# Nanobody mutations against a DUF4166 domain-containing protein

Target, a DUF4166 domain-containing protein from Pseudomonadota: MTQSASLFQQAMGEEFGRLDAVLQRFHRLQGEHELEGRVQTGAPRTLLARLLGLALGTPRTAVEGEIHFELQASPDAETWTRIFPEQVMRSSMHLHQGGLVERLGPARLCFALRAVDGRLHMRLQRLYFLGIPCPGWLAPRIVAEETGVGQRLQFHIEAAVPLIGVVASYRGHLRLPEEKK

Starting nanobody, numbered sequentially along the chain: DVQLVESGGGSVQAGGSLRLSCAASGKNFTLEKAGWFRQAPGKEREGVAAGRADTGKTYYADSVKGRFTVSLDNAENTVYLQMNSLKPEDTALYYCAAVAPVYLPGGFHIYQRYWGQGTQVTVSS

Predicted structure:
């Protein structure tokens, strides 16, 4: 009868319980799920940022519209498919040495996760691109946050690489079905 | 490079049937997921039906369950929507939408969303 801990429960340990209820509910999901929401995307402004966005599958146009989200989750791994109005961004996540590792195209991102006032904050610790470790002076500045409001998971992602500019920019929400007792 | 072309729209009386087709053109191209959306005048675009090529799973809006059937032909890269027992509220511009891989240099791929131009379906009383 005991349900195995989710990937995020394992990555966050005691901090998981400090997340807003809707965030805990989302990050406990197992199996296949589809969610709907709204999103606003930003476009990269340099040629190199556009090329990186193409390789990563991040939004390359500025648009507002619906987002469709597909989740495949197990205790060992999660696959997230974000279907934006103009682009599809697919990533997978697993644990490595207690930290969350996200694979996005040619990139591997190692995150530390924290709960701050009920919000999820993801802090980049290491980045590999095409298997090559990214030097610290070239590491992107990343804002990656999730916030709970009612039955909505709100998200805000911004990633900017030094000398290249913003390579990912999107914000919005996903609606979770209302849970009945 | 990849284009979605809808066909099969038109006008019919309530209770009638229509079959929409959407052909995807492009080189080395295989649909992963495809489906149909619709937009009636003054309303937001809504999903109608979709199917996954790999699992064969299909999904339907509640308003069309039992009346509409989506199917995918992987060999022809074509998605169909069989619409039966049509009602006036089914009147809308119907859009084909698809998700497929885009292969990049270096052996990587991403997934891209594609939209058709839309085909009008009109159901009269």
């Amino acid at each position: 009868m005991t349900q195995s801990a989710s990937l995020f429960q394992q990555a966050m340990g005691e901090e998981f319980g400090r997340l807003d209820a809707v965030l805990q509910r989302f990050h406990r999901l197992q199996g296949e799920h589809e969610l709907e929401g709204r999103v606003q995307t930003g476009a990269p402004r340099t040629l190199l940022a556009r090329l990186l966005g193409l390789a990563l599958g991040t939004p390359r146009t500025a648009v507002e519209g619906e987002i469709h989200f597909e989740l495949q989750a197990s205790p060992d791994a999660e696959t997230w498919t974000r279907i934006f109005p103009e682009q599809v961004m697919r990533s997978s996540m697993h644990l490595h040495q207690g930290g969350l590792v996200e694979r996005l195209g040619p990139a591997r991102l190692c995150f530390a996760l924290r709960a701050v006032d009920g919000r999820l904050h993801m802090r980049l610790q290491r980045l590999y691109f095409l298997g090559i470790p990214c030097p610290g002076w070239l590491a992107p500045r990343i804002v990656a946050e999730e916030t709970g409001v009612g039955q909505r998971l709100q998200f805000h992602i911004e990633a900017a690489v030094p000398l290249i500019g913003v390579v990912a920019s999107y914000r919005g929400h996903l609606r979770l079905p209302e849970e009945k007792k | 490079d990849v284009q979605l072309v809808e066909s099969g729209g038109g006008s019919v009386q309530a209770g009638g049937s229509l079959r929409l087709s959407c052909a995807a053109s492009g080189k080395n191209f295989t649909l992963e997921k495809a489906g149909w959306f619709r937009q009636a005048p003054g309303k937001e675009r809504e999903g109608v039906a979709a199917g996954r090529a790999d699992t064969g799973k299909t999904y339907y809006a509640d308003s069309v369950k039992g009346r509409f059937t989506v199917s995918l032909d992987n060999a022809e890269n074509t998605v169909y929507l069989q619409m039966n027992s049509l009602k006036p509220e089914d009147t809308a511009l119907y859009y084909c939408a698809a998700v497929a891989p885009v292969y990049l240099p270096g052996g990587f791929h991403i997934y891209q969303r594609y939209w058709g131009q839309g085909t009008q379906v009109t159901v009269s009383s």

All structures and outcomes described here were computed, and none was measured in an experiment.

## Y59R

Y59R, in CDR2, greatly increased predicted affinity over the starting nanobody, which could not be placed reliably on the target. The new arginine formed a salt bridge with target E36 and lay against target H68, hydrogen bonding to it. A long, positive side chain probably suited these strands, which are rich in glutamate. This mutant became the template, the design on which further mutations were made.

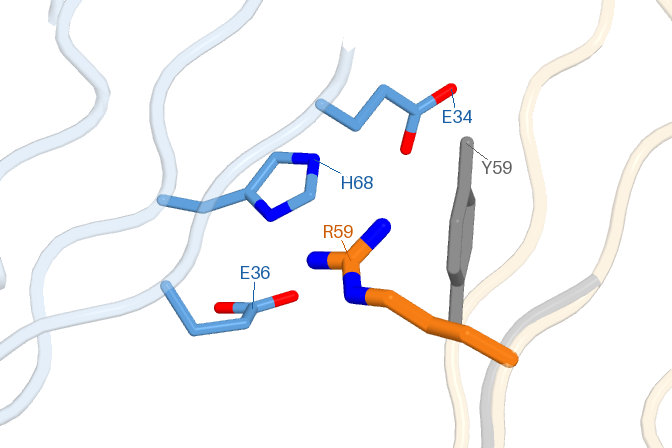
Y59R with the old binder laid onto the new pose, showing the old side chain in gray, the new one in orange and target E34, E36 and H68 in blue. Here and below, any dashes link polar atoms that lie close in one sampled model; the text follows the consensus of the predictions, so the two can differ.

## R52V

R52V, also in CDR2, was predicted to weaken binding severely. The template's R52 had formed salt bridges with target E34 and E70. Valine has neither the charge nor the reach for this, which may explain why the mutant had no dependable binding orientation. R52 was kept.

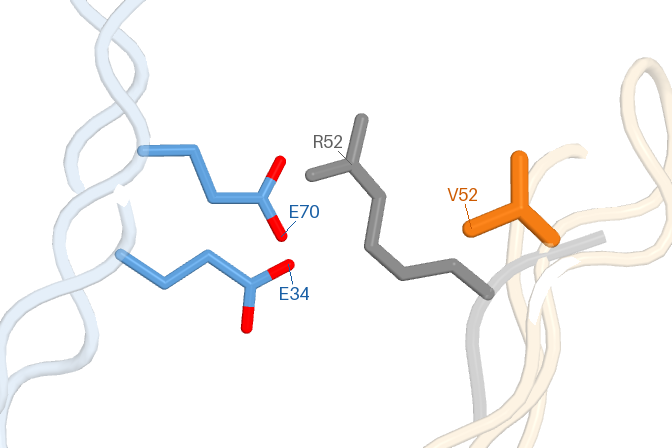
R52V with target E34 and E70.

## Y111E

Y111E, in CDR3, left predicted affinity essentially unchanged. The tyrosine had rested against target V88 and R90. Glutamate kept the V88 contact and formed a salt bridge with R90, but the binder's E32 lost its own bridge to that arginine. One ion pair may simply have replaced another, and the template stayed as it was.

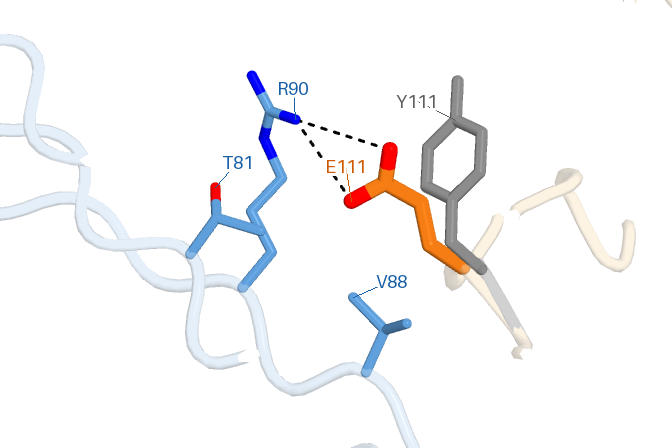
Y111E with target T81, V88 and R90.

## R59M

R59M was expected to hurt binding badly. Methionine lay against target E34 and E36, but the salt bridge to E36 and the hydrogen bond to target H68 were gone. Elsewhere, binder K33 gained a salt bridge to target E34 and binder Q112 lost a hydrogen bond to target R60. Length without charge seemed insufficient at position 59, so arginine stayed.

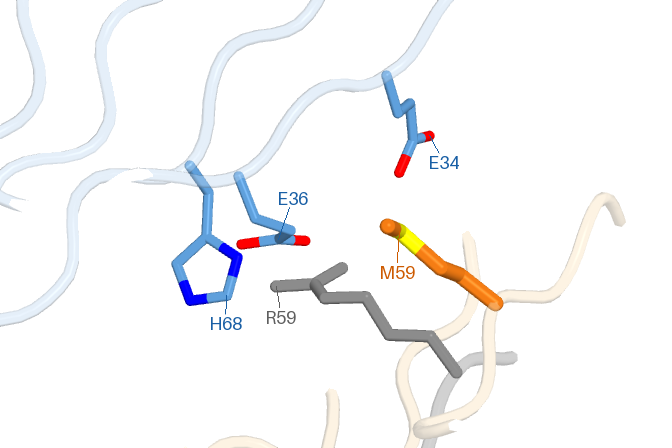
R59M with target E34, E36 and H68.

## R52G

With R52G, predicted affinity fell sharply. Glycine made no lasting contact with the target, leaving nothing in place of the salt bridges to target E34 and E70. Together with the valine result, this suggested that these glutamates needed a positive partner. The mutation was dropped.

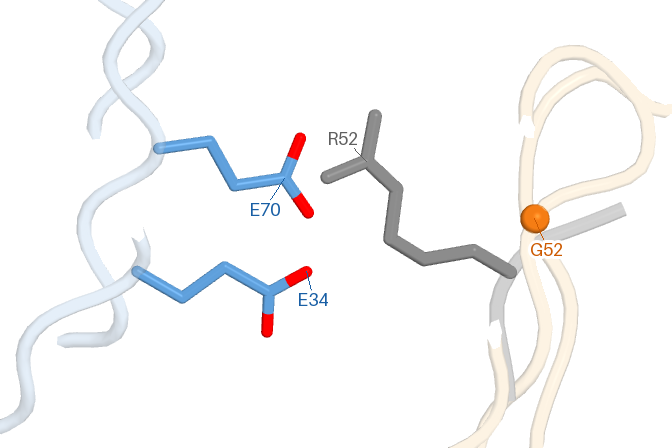
R52G with target E34 and E70.

## T55I

T55I, in CDR2, was expected to reduce affinity greatly. The threonine had only grazed target E32, yet the mutant could not be positioned with any certainty. So slight a contact does not explain the loss, although a larger, nonpolar side chain may be unwelcome beside a carboxylate. T55 was retained.

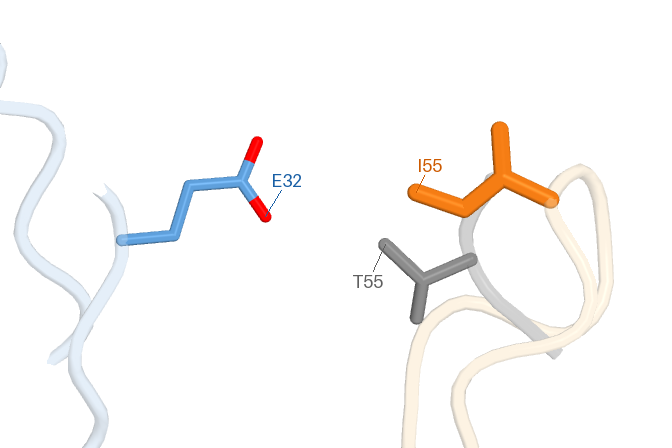
T55I with target E32.

## R113L

R113L, in CDR3, was predicted to weaken binding. Arginine had lain against target I83 and Q87 and donated a hydrogen bond to the backbone of target F84. Leucine touched target E86, Q87 and V88 instead, and its side chain cannot hydrogen bond. Binder R45 gained a hydrogen bond to the target's P85 backbone and a salt bridge to E86, while binder R52 lost its bridge to target E34. The cost may therefore have been spread across the interface. The template was unchanged.

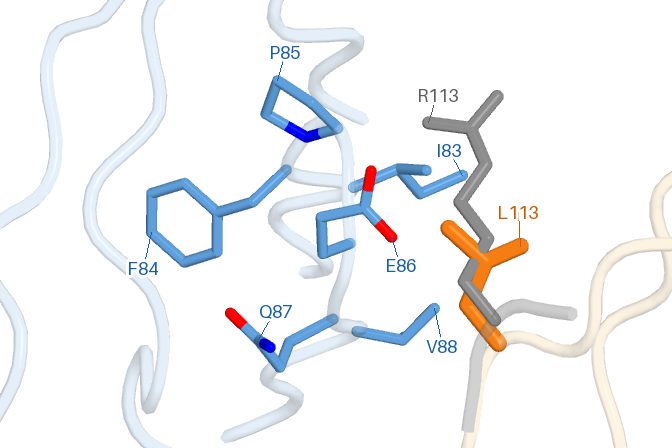
R113L with target I83, F84, P85, E86, Q87 and V88.

## P101K

P101K, in CDR3, was predicted to strengthen binding greatly. Neither proline nor lysine made steady contact with the target, so direct contacts do not account for the gain. Elsewhere, binder R59 came to rest against target E34, and binder K33 lost its close packing with target E70 and I83 and no longer sat near the like charge of target R90. Removing proline may have let the loop settle differently, or the added charge may have suited the acidic surface. This mutant became the template.

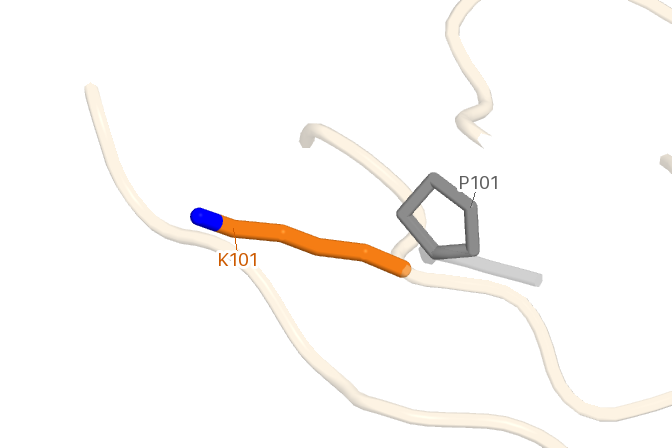
P101K, with no target residue near enough to be drawn.

## R113K

Predicted affinity decreased with R113K. Lysine preserved the charge, the hydrogen bond to the target's F84 backbone and the contacts with target I83 and Q87, while trading target E86 for P85. This small shift does not clearly explain the result, but arginine's broad, flat guanidinium group may fit the loop better than an amine. R113 was kept.

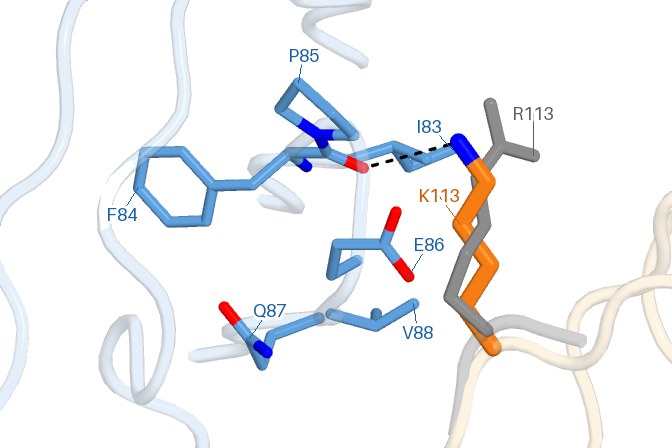
R113K with target I83, F84, P85, E86, Q87 and V88.

## Y111W + R113L

Y111W + R113L was expected to hurt binding considerably. In this template, Y111 lay against target V88 and R90 and hydrogen bonded to R90, whereas tryptophan only leaned on R90. Leucine at 113 retained target E86 and Q87 but lost I83 and the F84 backbone hydrogen bond. R113L had already been unfavorable on an earlier template, and the tryptophan's share of the loss could not be separated. Neither mutation was carried forward.

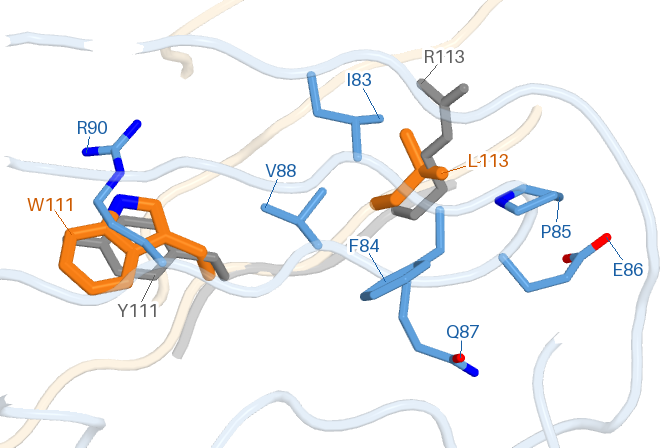
Y111W + R113L with target I83, F84, P85, E86, Q87, V88 and R90.

## K33Q + R52K

K33Q + R52K was expected to enhance affinity. In the template, binder K33 in CDR1 and R52 in CDR2 had both formed salt bridges with target E70. Now Q33 hydrogen bonded to E70, while K52 bridged both E70 and target E34. Binder R59 also shifted its packing from target E34 to H68. A neutral donor beside a single cation may have served these glutamates better than two cations competing for E70, though neither mutation was tested alone. Both entered the template.

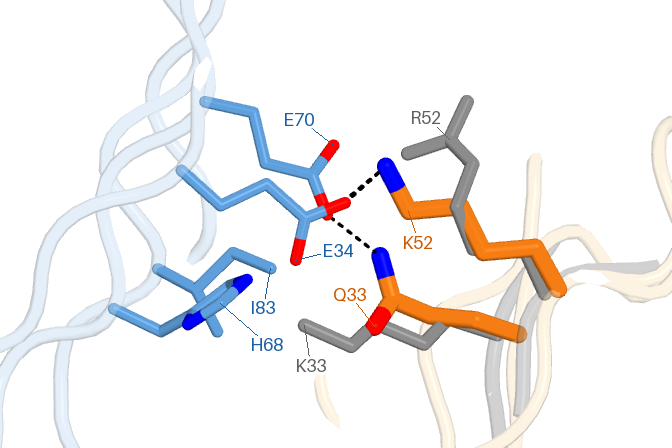
K33Q + R52K with target E34, H68, E70 and I83.

## R59Q

R59Q brought a large decrease in predicted affinity. By this stage, R59 formed a salt bridge with target E34 and rested on target H68, while glutamine only brushed E34. Binder R113 also lost contact with target E86 and Q87, although binder Q112 gained a hydrogen bond to the E86 backbone. A neutral polar group apparently replaced the charge no better than methionine had, and R59 remained.

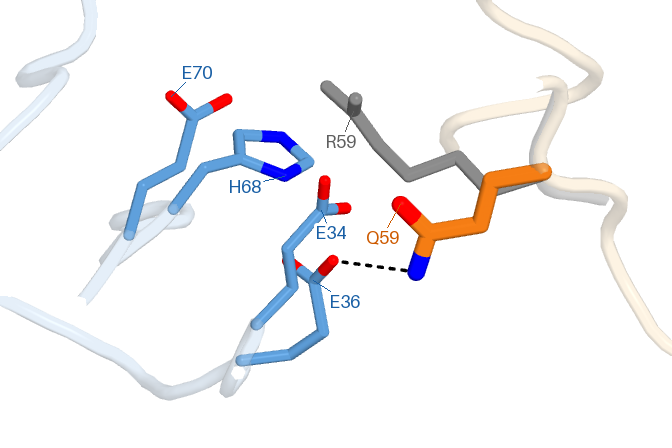
R59Q with target E34, E36, H68 and E70.

## Y111D

Y111D was expected to make little difference to binding. Aspartate still touched target V88, and a salt bridge to target R90 replaced the tyrosine's packing and hydrogen bond there. As with glutamate, the ion pair seemed to be worth about as much as the contacts it displaced. The template kept Y111.

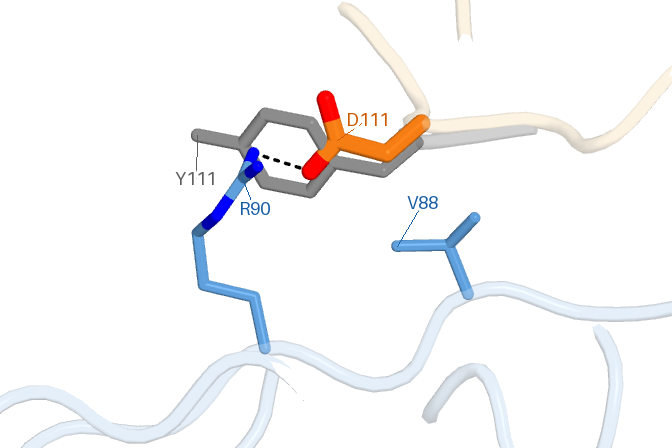
Y111D with target V88 and R90.

## K52Y + R113M

K52Y + R113M was predicted to weaken binding drastically, and no reliable complex emerged. Tyrosine could not supply the salt bridges from K52 to target E34 and E70. Methionine could not donate the hydrogen bond that R113 made to the F84 backbone while lying along the target's I83 to V88 segment. Either loss could have contributed, and the pair was discarded.

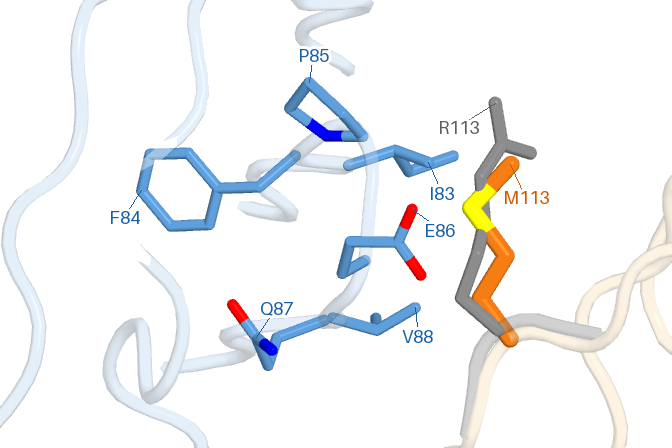
R113M with target I83, F84, P85, E86, Q87 and V88, the mutant laid onto the earlier design's pose.

## V99F + I110T

Predicted affinity dropped steeply with V99F + I110T, both in CDR3. Phenylalanine kept the valine's contacts with target I83 and V88 and also reached target T81. Threonine hydrogen bonded to the backbone of target L54, which isoleucine had scarcely touched, and binder R113 gained a hydrogen bond to the target's P85 backbone. These added contacts do not explain the decrease. The ring may have been too bulky, but neither mutation was isolated, and neither was kept.

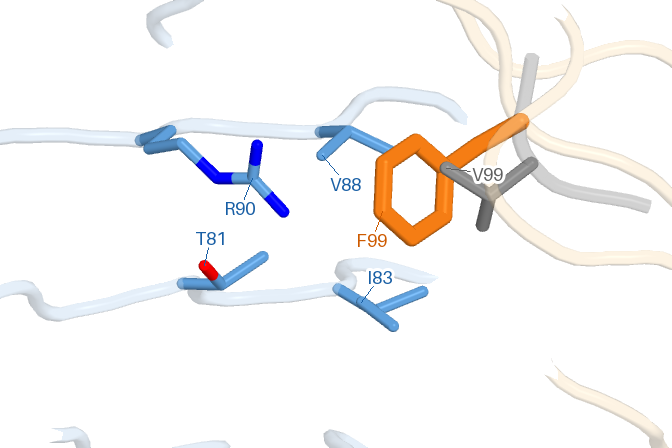
V99F with target T81, I83, V88 and R90.

## R59G + R113T

R59G + R113T was expected to reduce affinity severely, and the mutant's placement on the target was uncertain. Glycine removed the side chain that had paired with target E34 and lain on H68. Threonine was probably too short to follow arginine along the target's I83 to V88 segment. Both positions had been sensitive individually, so neither alone could be blamed. The template stood.

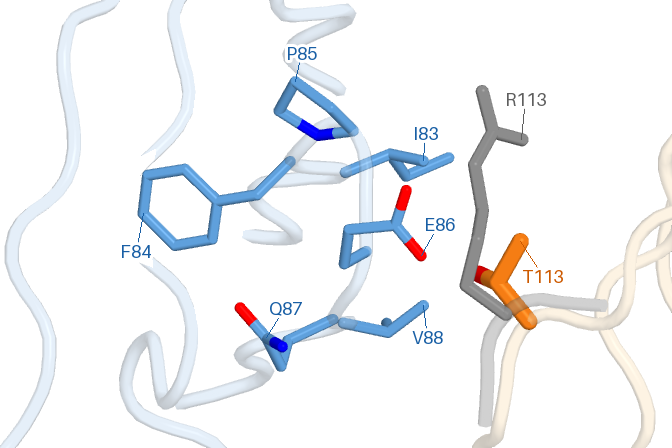
R113T with target I83, F84, P85, E86, Q87 and V88, the mutant laid onto the earlier design's pose.

## Final design

The best design overall carried K33Q + R52K + Y59R + P101K. It had a confidently modelled interface and far higher predicted affinity than the starting nanobody.

Final sequence: DVQLVESGGGSVQAGGSLRLSCAASGKNFTLEQAGWFRQAPGKEREGVAAGKADTGKTRYADSVKGRFTVSLDNAENTVYLQMNSLKPEDTALYYCAAVAKVYLPGGFHIYQRYWGQGTQVTVSS

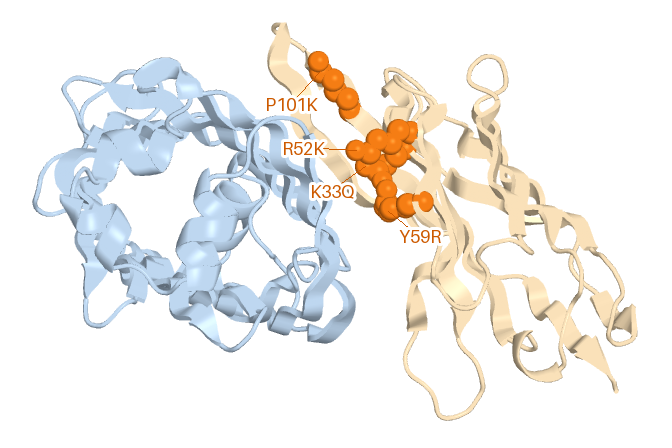
The whole final complex, with the target in pale blue, the binder in pale orange and side chains that differ from the start as orange spheres.

## What the target wants from a binder

The predictions favored long, positive CDR2 side chains facing the target's acidic strands: lysine or arginine at 52 for target E34 and E70, and arginine at 59 for target E34 and H68. Binder Q33, introduced together with K52, added a hydrogen bond to E70.

In CDR3, they favored arginine at 113, even over lysine, lying along the target's I83 to V88 segment and bonding to the F84 backbone. Binder V99 covered target I83 and V88. Position 111, facing target V88 and R90, accepted tyrosine, glutamate or aspartate about equally. Lysine was strongly preferred to proline at 101, despite making no steady contact.

Other modelled contacts were never probed by mutation. Binder E32, E44 and K57 formed salt bridges with target R90, R38 and E32, respectively. The backbone of binder G47 hydrogen bonded to target E66, and binder W115 to the backbone of target P85.

The predictions argued against neutral residues at 52 or 59, replacing R113, isoleucine at 55, and the V99F + I110T pair, whose extra contacts came with weaker predicted binding.